The binder covers a patch of strands and loops on a CBM6 domain-containing protein from Micromonospora, where exposed aromatic rings lie near small polar residues and a few charges. The binder is a nanobody, numbered sequentially along its chain rather than by an antibody scheme. All structures and binding outcomes here are computed predictions, not measurements.

Target sequence: MVTSYEAESAANGLDNIRIFTCSGCSGQQKVGNIGRGMGTLRFNGVTARTGGSATVTIAYVNGESPRVGQVSVNGGPAITLTFPGTGGWSSVGTMVVTVALRPGPNTLTMFNPYSAAPDFDKITVSVR

Starting design: EVQLVESGGGLVQAGGSLRLSCVASGITLSNLFMAWYRQPPGNERDWVATIYPDFTNYADSVKGRFTVSRDNAKNTLYLQMNSLEPEDTATYYCWDKFRGIWGQGTLVTVSS

Predicted structure:
Amino acid sequence: MVTSYEAESAANGLDNIRIFTCSGCSGQQKVGNIGRGMGTLRFNGVTARTGGSATVTIAYVNGESPRVGQVSVNGGPAITLTFPGTGGWSSVGTMVVTVALRPGPNTLTMFNPYSAAPDFDKITVSVR
Amino acid sequence: EVQLVESGGGLVQAGGSLRLSCVASGITLSNLFMAWYRQPPGNERDWVATIYPDFTNYADSVKGRFTVSRDNAKNTLYLQMNSLEPEDTATYYCWDKFRGIWGQGTLVTVSS
Repeated sequence: MVTSYEAESAANGLDNIRIFTCSGCSGQQKVGNIGRGMGTLRFNGVTARTGGSATVTIAYVNGESPRVGQVSVNGGPAITLTFPGTGGWSSVGTMVVTVALRPGPNTLTMFNPYSAAPDFDKITVSVR
Repeated sequence: EVQLVESGGGLVQAGGSLRLSCVASGITLSNLFMAWYRQPPGNERDWVATIYPDFTNYADSVKGRFTVSRDNAKNTLYLQMNSLEPEDTATYYCWDKFRGIWGQGTLVTVSS
């Protein structure tokens, strides 16, 4: 099963973030201002019927040099990812990460306690 | 089930101090991304402080007066509030940023 979750969805935990127009993004919007221990983006309701290994494709935007983002699944240990520049603040790149999901709803939190994370467009989750 | 319970609020004179506690159940706080918020009477919730294992950050209005910390053995988050001012009067909430869980709040009243 493959399911997409928009970053700017009202179902998500949008904590001290900003929504920006992004012509290259799904829905022409993205979520930014993530990082420095303030802005965080929590995808809610990421559903896996049986749980187990899932492939998450992160659609992100980073108009400058590489940025670090952290991903926590269900409040678990942070997964550190380096997001290369995408060539512009409306240019979407992708980053793939493998995570373990529980049966039923899961959360994925995008954050960076220390510096700026990239902007996020959506995630696409592939589970068995 | 996961619950956060704040305590330690009360009435205090301006210039005084209080320590608030947030006790977690159903989760272990040691690696959690936590925050304190406050809601002044008739106003929206305002961010106060954030704590992650190796990082803390504070709103400008409380910097130097408030300190957030955690005691992993007691599974408790603390907010030490010094040099309290009447504008610090609010209901104080702890917030689990990873799970989106609020406590019920504890009222702090600072009299002039």

At the start, the binder's Phe33 (CDR1), Tyr52 (CDR2) and Phe98 (CDR3) gather around target Phe111, while its Phe55 rests on target Pro113 and Tyr114. Target Asp15 forms a salt bridge with binder Lys97 and hydrogen bonds with binder Tyr37 and Trp95. Each round edits the running best, initially this design.

In round 1, Phe98Lys + Arg99Lys greatly decreases the binder's predicted affinity. Phe98 ordinarily lies against target Ser72, Gly75, Thr109 and Phe111, but the variant has no reliable bound position. Lysine plausibly suits that uncharged patch poorly, though either edit could be responsible.

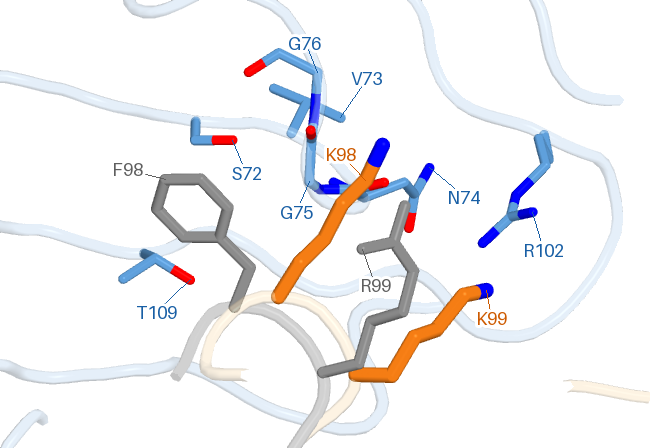
Phe98Lys + Arg99Lys on the earlier pose near target Ser72, Asn74 and Thr109, with old side chains gray, new ones orange and target residues blue. Only one of the repeated predictions is pictured each time, with dashes for its possible hydrogen bonds; the discussion ignores those that don't recur across predictions.

With Tyr52Val + Arg99Trp applied in round 2, binding is expected to be much reduced. The variant cannot be placed with confidence. Valine may be too short to replace the tyrosine ring against target Phe111 and Pro113, but its effect is not separated from the tryptophan's.

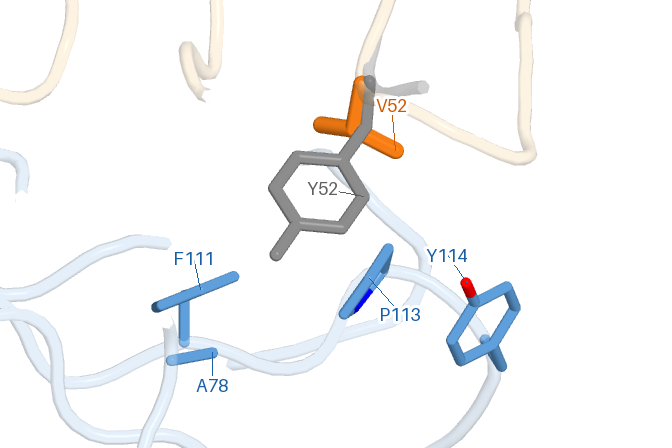
Tyr52Val on the earlier pose, beside target Phe111, Pro113 and Tyr114.

Against the running best, round 3's Phe33Leu + Lys97Ser is predicted to leave a far poorer binder. No dependable complex emerges. Serine cannot reproduce the salt bridge to target Asp15, and leucine offers no flat ring to target Gly37, Thr40 and Phe111, so both edits may contribute.

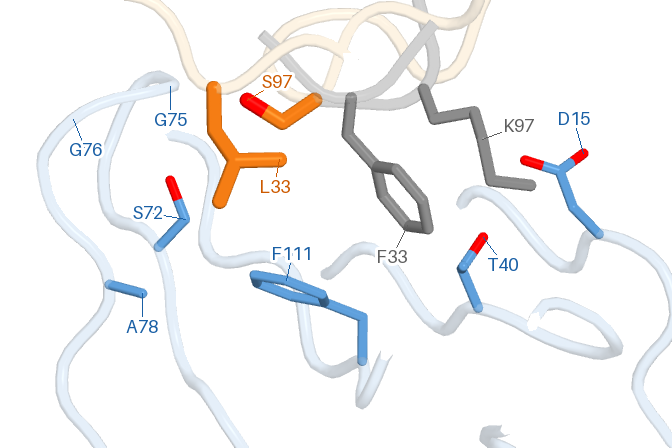
Phe33Leu + Lys97Ser with target Asp15, Thr40 and Phe111.

Round 4 enters Arg99Thr: a large predicted regression from the running best. The arginine only grazes target Arg42 and Asn74, yet with threonine the binder's placement becomes uncertain. The contacts do not explain this result.

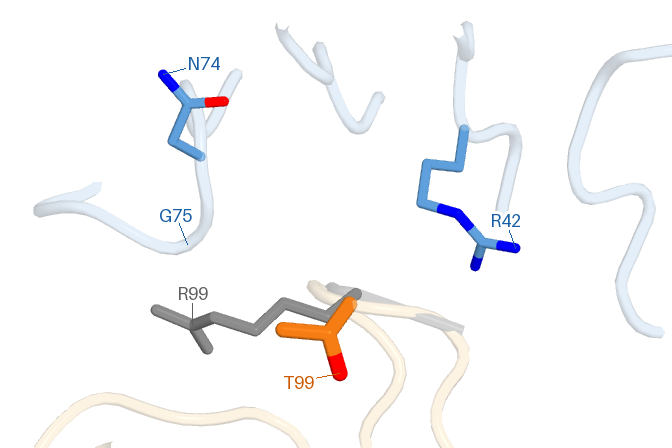
Arg99Thr on the earlier pose, near target Arg42, Asn74 and Gly75.

In round 5, the Phe55Arg variant is modelled to bind far less tightly than the running best. It finds no convincing pose. Target Pro113 and Tyr114 offer ring surfaces that probably suit a nonpolar partner better than a long, charged one.

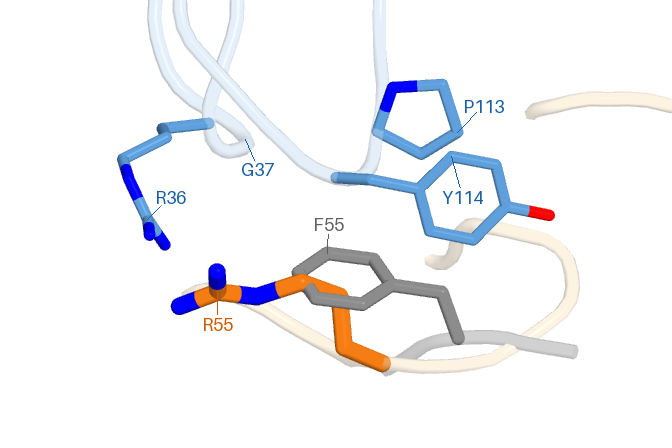
Phe55Arg with target Arg36, Pro113 and Tyr114.

Think of round 6's Phe98Leu as roughly neutral for predicted binding. Leucine covers the same patch and adds a backbone hydrogen bond to target Thr109, while binder Arg99 engages target Gly75. Binder Lys97, however, loses contacts with target Thr40 and Arg42. These changes may cancel out, and the starting design remains the running best.

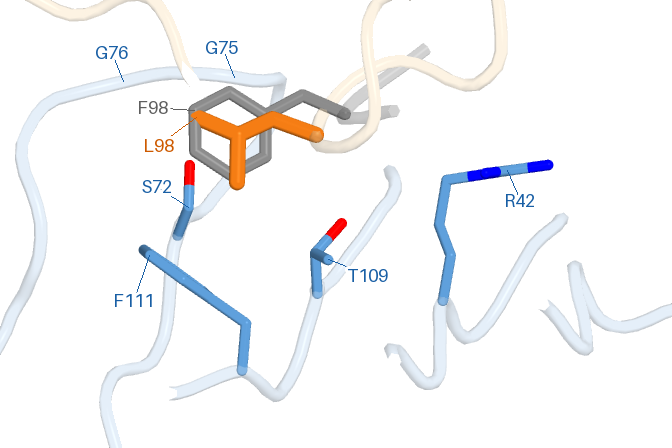
Phe98Leu with target Ser72, Gly75, Thr109 and Phe111.

In round 7, Phe33Tyr + Lys97Phe sharply decreases computed affinity. The new contacts are too uncertain to read. Losing the positive charge opposite target Asp15 is a plausible cause, although this pair isolates neither edit.

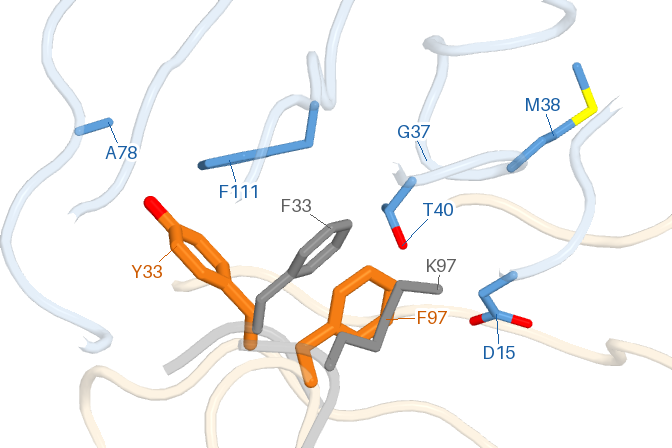
Phe33Tyr + Lys97Phe with target Asp15, Met38, Thr40 and Phe111.

With Phe55Val applied in round 8, predicted binding is enhanced. Valine still touches target Pro113 and Tyr114, and binder Asn57 now meets target Arg36 and hydrogen-bonds to the backbone of target Pro113. The smaller side chain may let CDR2 settle closer. The edit is carried forward.

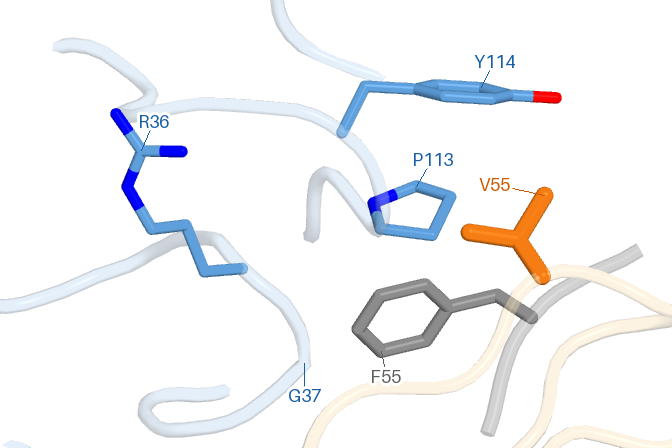
Phe55Val with target Arg36, Gly37, Pro113 and Tyr114.

Round 9's Tyr52Gly + Phe98His is predicted to make a much poorer binder than the running best. No trustworthy pose results. Both original rings contact target Phe111, so removing one and making the other more polar probably undermines that hydrophobic cluster.

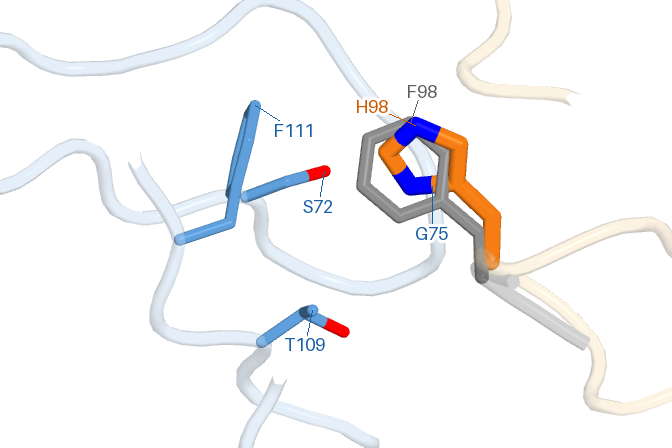
Phe98His on the earlier pose, beside target Ser72, Thr109 and Phe111.

Round 10 enters Leu32Thr + Phe33Tyr: a predicted improvement on the running best. Tyrosine keeps the contact with target Phe111 and adds a hydrogen bond to target Thr40, while packing against target Gly37 passes to binder Asn57. Neither residue at binder position 32 touches the target steadily. The added hydroxyl is an appealing explanation, but an indirect effect of threonine cannot be excluded. Both edits are kept.

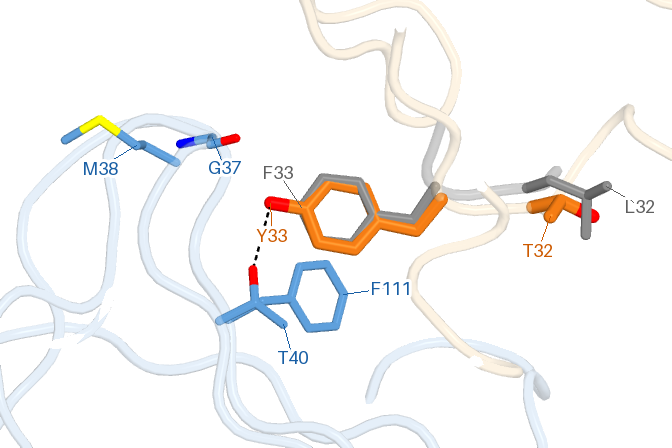
Leu32Thr + Phe33Tyr with target Gly37, Thr40 and Phe111.

In round 11, the Val55Phe variant is expected to bind less tightly than the running best. The restored ring still reaches target Pro113 and Tyr114, but binder Tyr33 loses target Thr40 and binder Asn57 loses target Arg36. Bulk here seems to disturb other contacts, and valine stays.

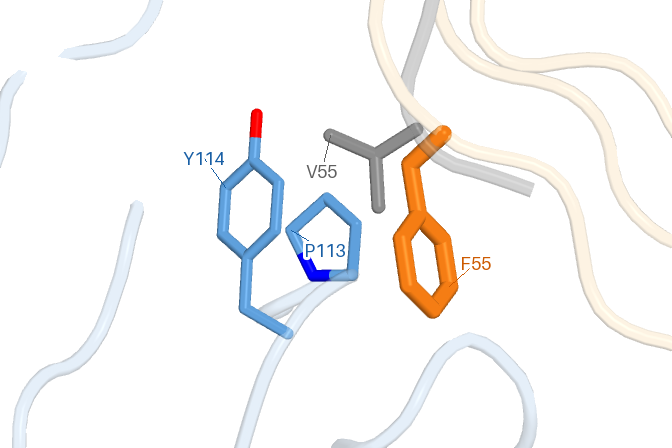
Val55Phe with target Pro113 and Tyr114.

Think of round 12's Val55Ile + Gly100Trp as an upgrade to predicted binding. Isoleucine keeps valine's partners. Where glycine only brushes target Arg42, tryptophan spreads across target Gly13, Leu14, Asp15 and Arg42. Binder Trp95 trades its hydrogen bond to target Asp15 for packing, and a backbone bond to target Arg42 shifts from binder Lys97 to Phe98. The newly covered surface probably helps, though neither edit is tested alone. Both are carried forward.

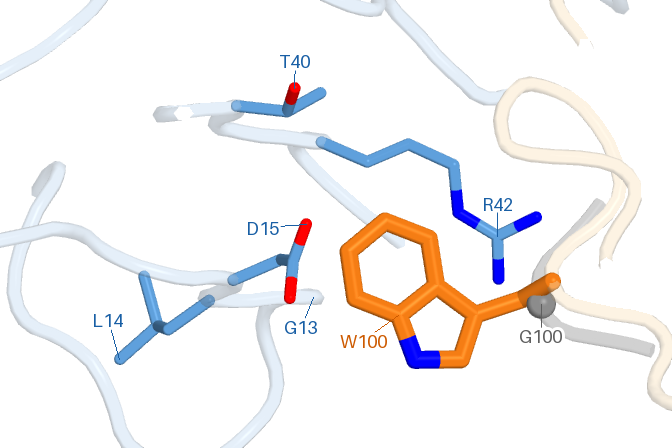
Gly100Trp with target Gly13, Leu14, Asp15 and Arg42.

In round 13, Lys97Pro + Trp100Gly greatly decreases modelled affinity. Proline makes only a backbone hydrogen bond to target Arg42, giving up lysine's salt bridge to target Asp15 and its bonds to target Met38 and Thr40. Glycine also surrenders the tryptophan's broad contact, so the penalty may be shared.

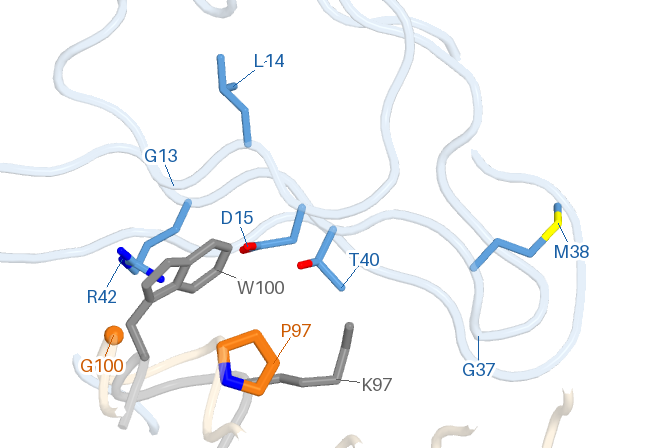
Lys97Pro + Trp100Gly with target Leu14, Asp15, Thr40 and Arg42.

With Ile55Phe + Phe98Leu applied in round 14, binding is predicted to be reduced. Both positions keep their packing partners, but binder Asn57 loses target Arg36 and Pro113, and gains elsewhere apparently do not compensate. Rounds 6 and 11 point to the phenylalanine as the likelier cause.

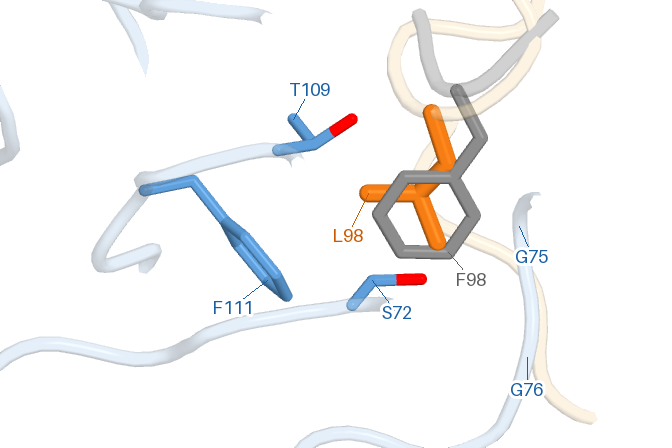
Phe98Leu with target Ser72, Gly75, Thr109 and Phe111.

Against the running best, round 15's Tyr33Arg + Phe98Ile is predicted to leave a far weaker binder. Its position on the target is unresolved. Two rings bordering target Phe111 give way to a charge and a branched aliphatic side chain, either of which may fit poorly.

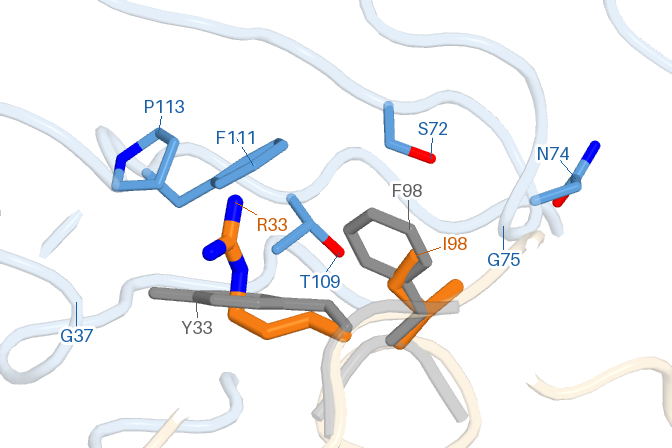
Tyr33Arg + Phe98Ile on the earlier pose, near target Gly37, Thr109 and Phe111.

Round 16 enters Lys97Ala + Phe98Leu: a large computed regression. Leucine retains most of the ring's packing, whereas alanine merely skims target Thr40 and Thr109 and makes no salt bridge. Since Phe98Leu alone is about neutral in the starting design, the missing lysine probably matters most.

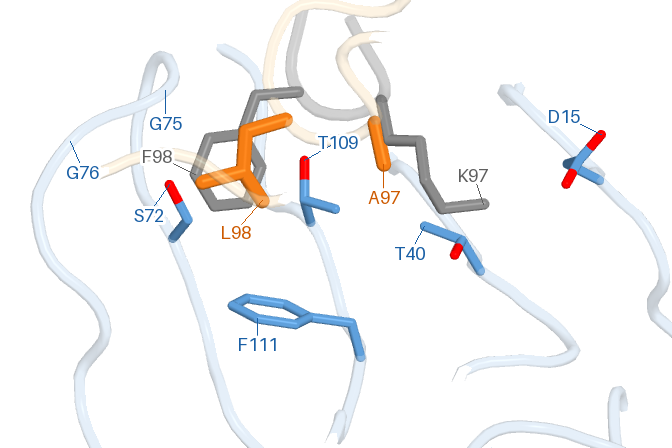
Lys97Ala + Phe98Leu with target Asp15, Thr40, Thr109 and Phe111.

The overall best is the round 12 design, which carries Leu32Thr + Phe33Tyr + Phe55Ile + Gly100Trp. It is predicted to bind far better than the start, with a confidently modelled interface.

Final design: EVQLVESGGGLVQAGGSLRLSCVASGITLSNTYMAWYRQPPGNERDWVATIYPDITNYADSVKGRFTVSRDNAKNTLYLQMNSLEPEDTATYYCWDKFRWIWGQGTLVTVSS

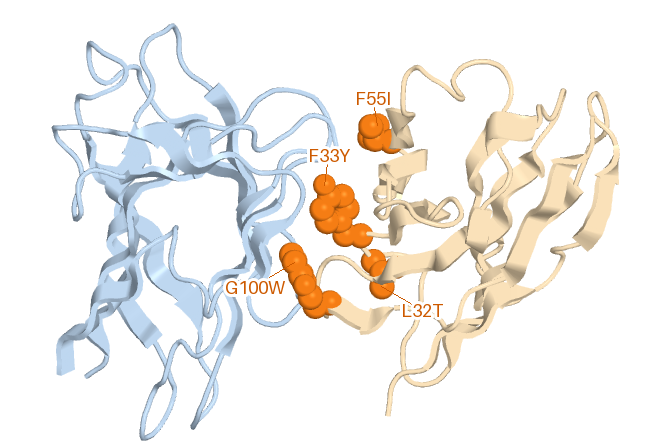
The whole final complex, with the target pale blue, the binder pale orange and side chains that differ from the start as orange spheres.

The predictions favor a binder that combines a charged anchor with hydrophobic packing. Binder Lys97 pairs with target Asp15 and bonds to target Met38 and Thr40, and every variant replacing it fares far worse, although each includes another edit. Binder Tyr37, Trp47, Thr50 and Trp95 support this region but are untested. Around target Phe111, the favored binder residues are aromatic at 33, 52 and 98, with tyrosine at 33 alongside Thr32, and leucine tolerated at 98 in the starting design.

Against target Pro113 and Tyr114, the predictions favor valine or isoleucine at binder position 55, which seems to let Asn57 engage. They also favor tryptophan at 100, introduced together with Ile55, over the target strands around Asp15 and Arg42. The binder edits to avoid are phenylalanine or arginine at 55, charged or much smaller residues in the aromatic cluster, loss of Lys97, and casual replacement of Arg99, which appears to matter more than its contacts suggest.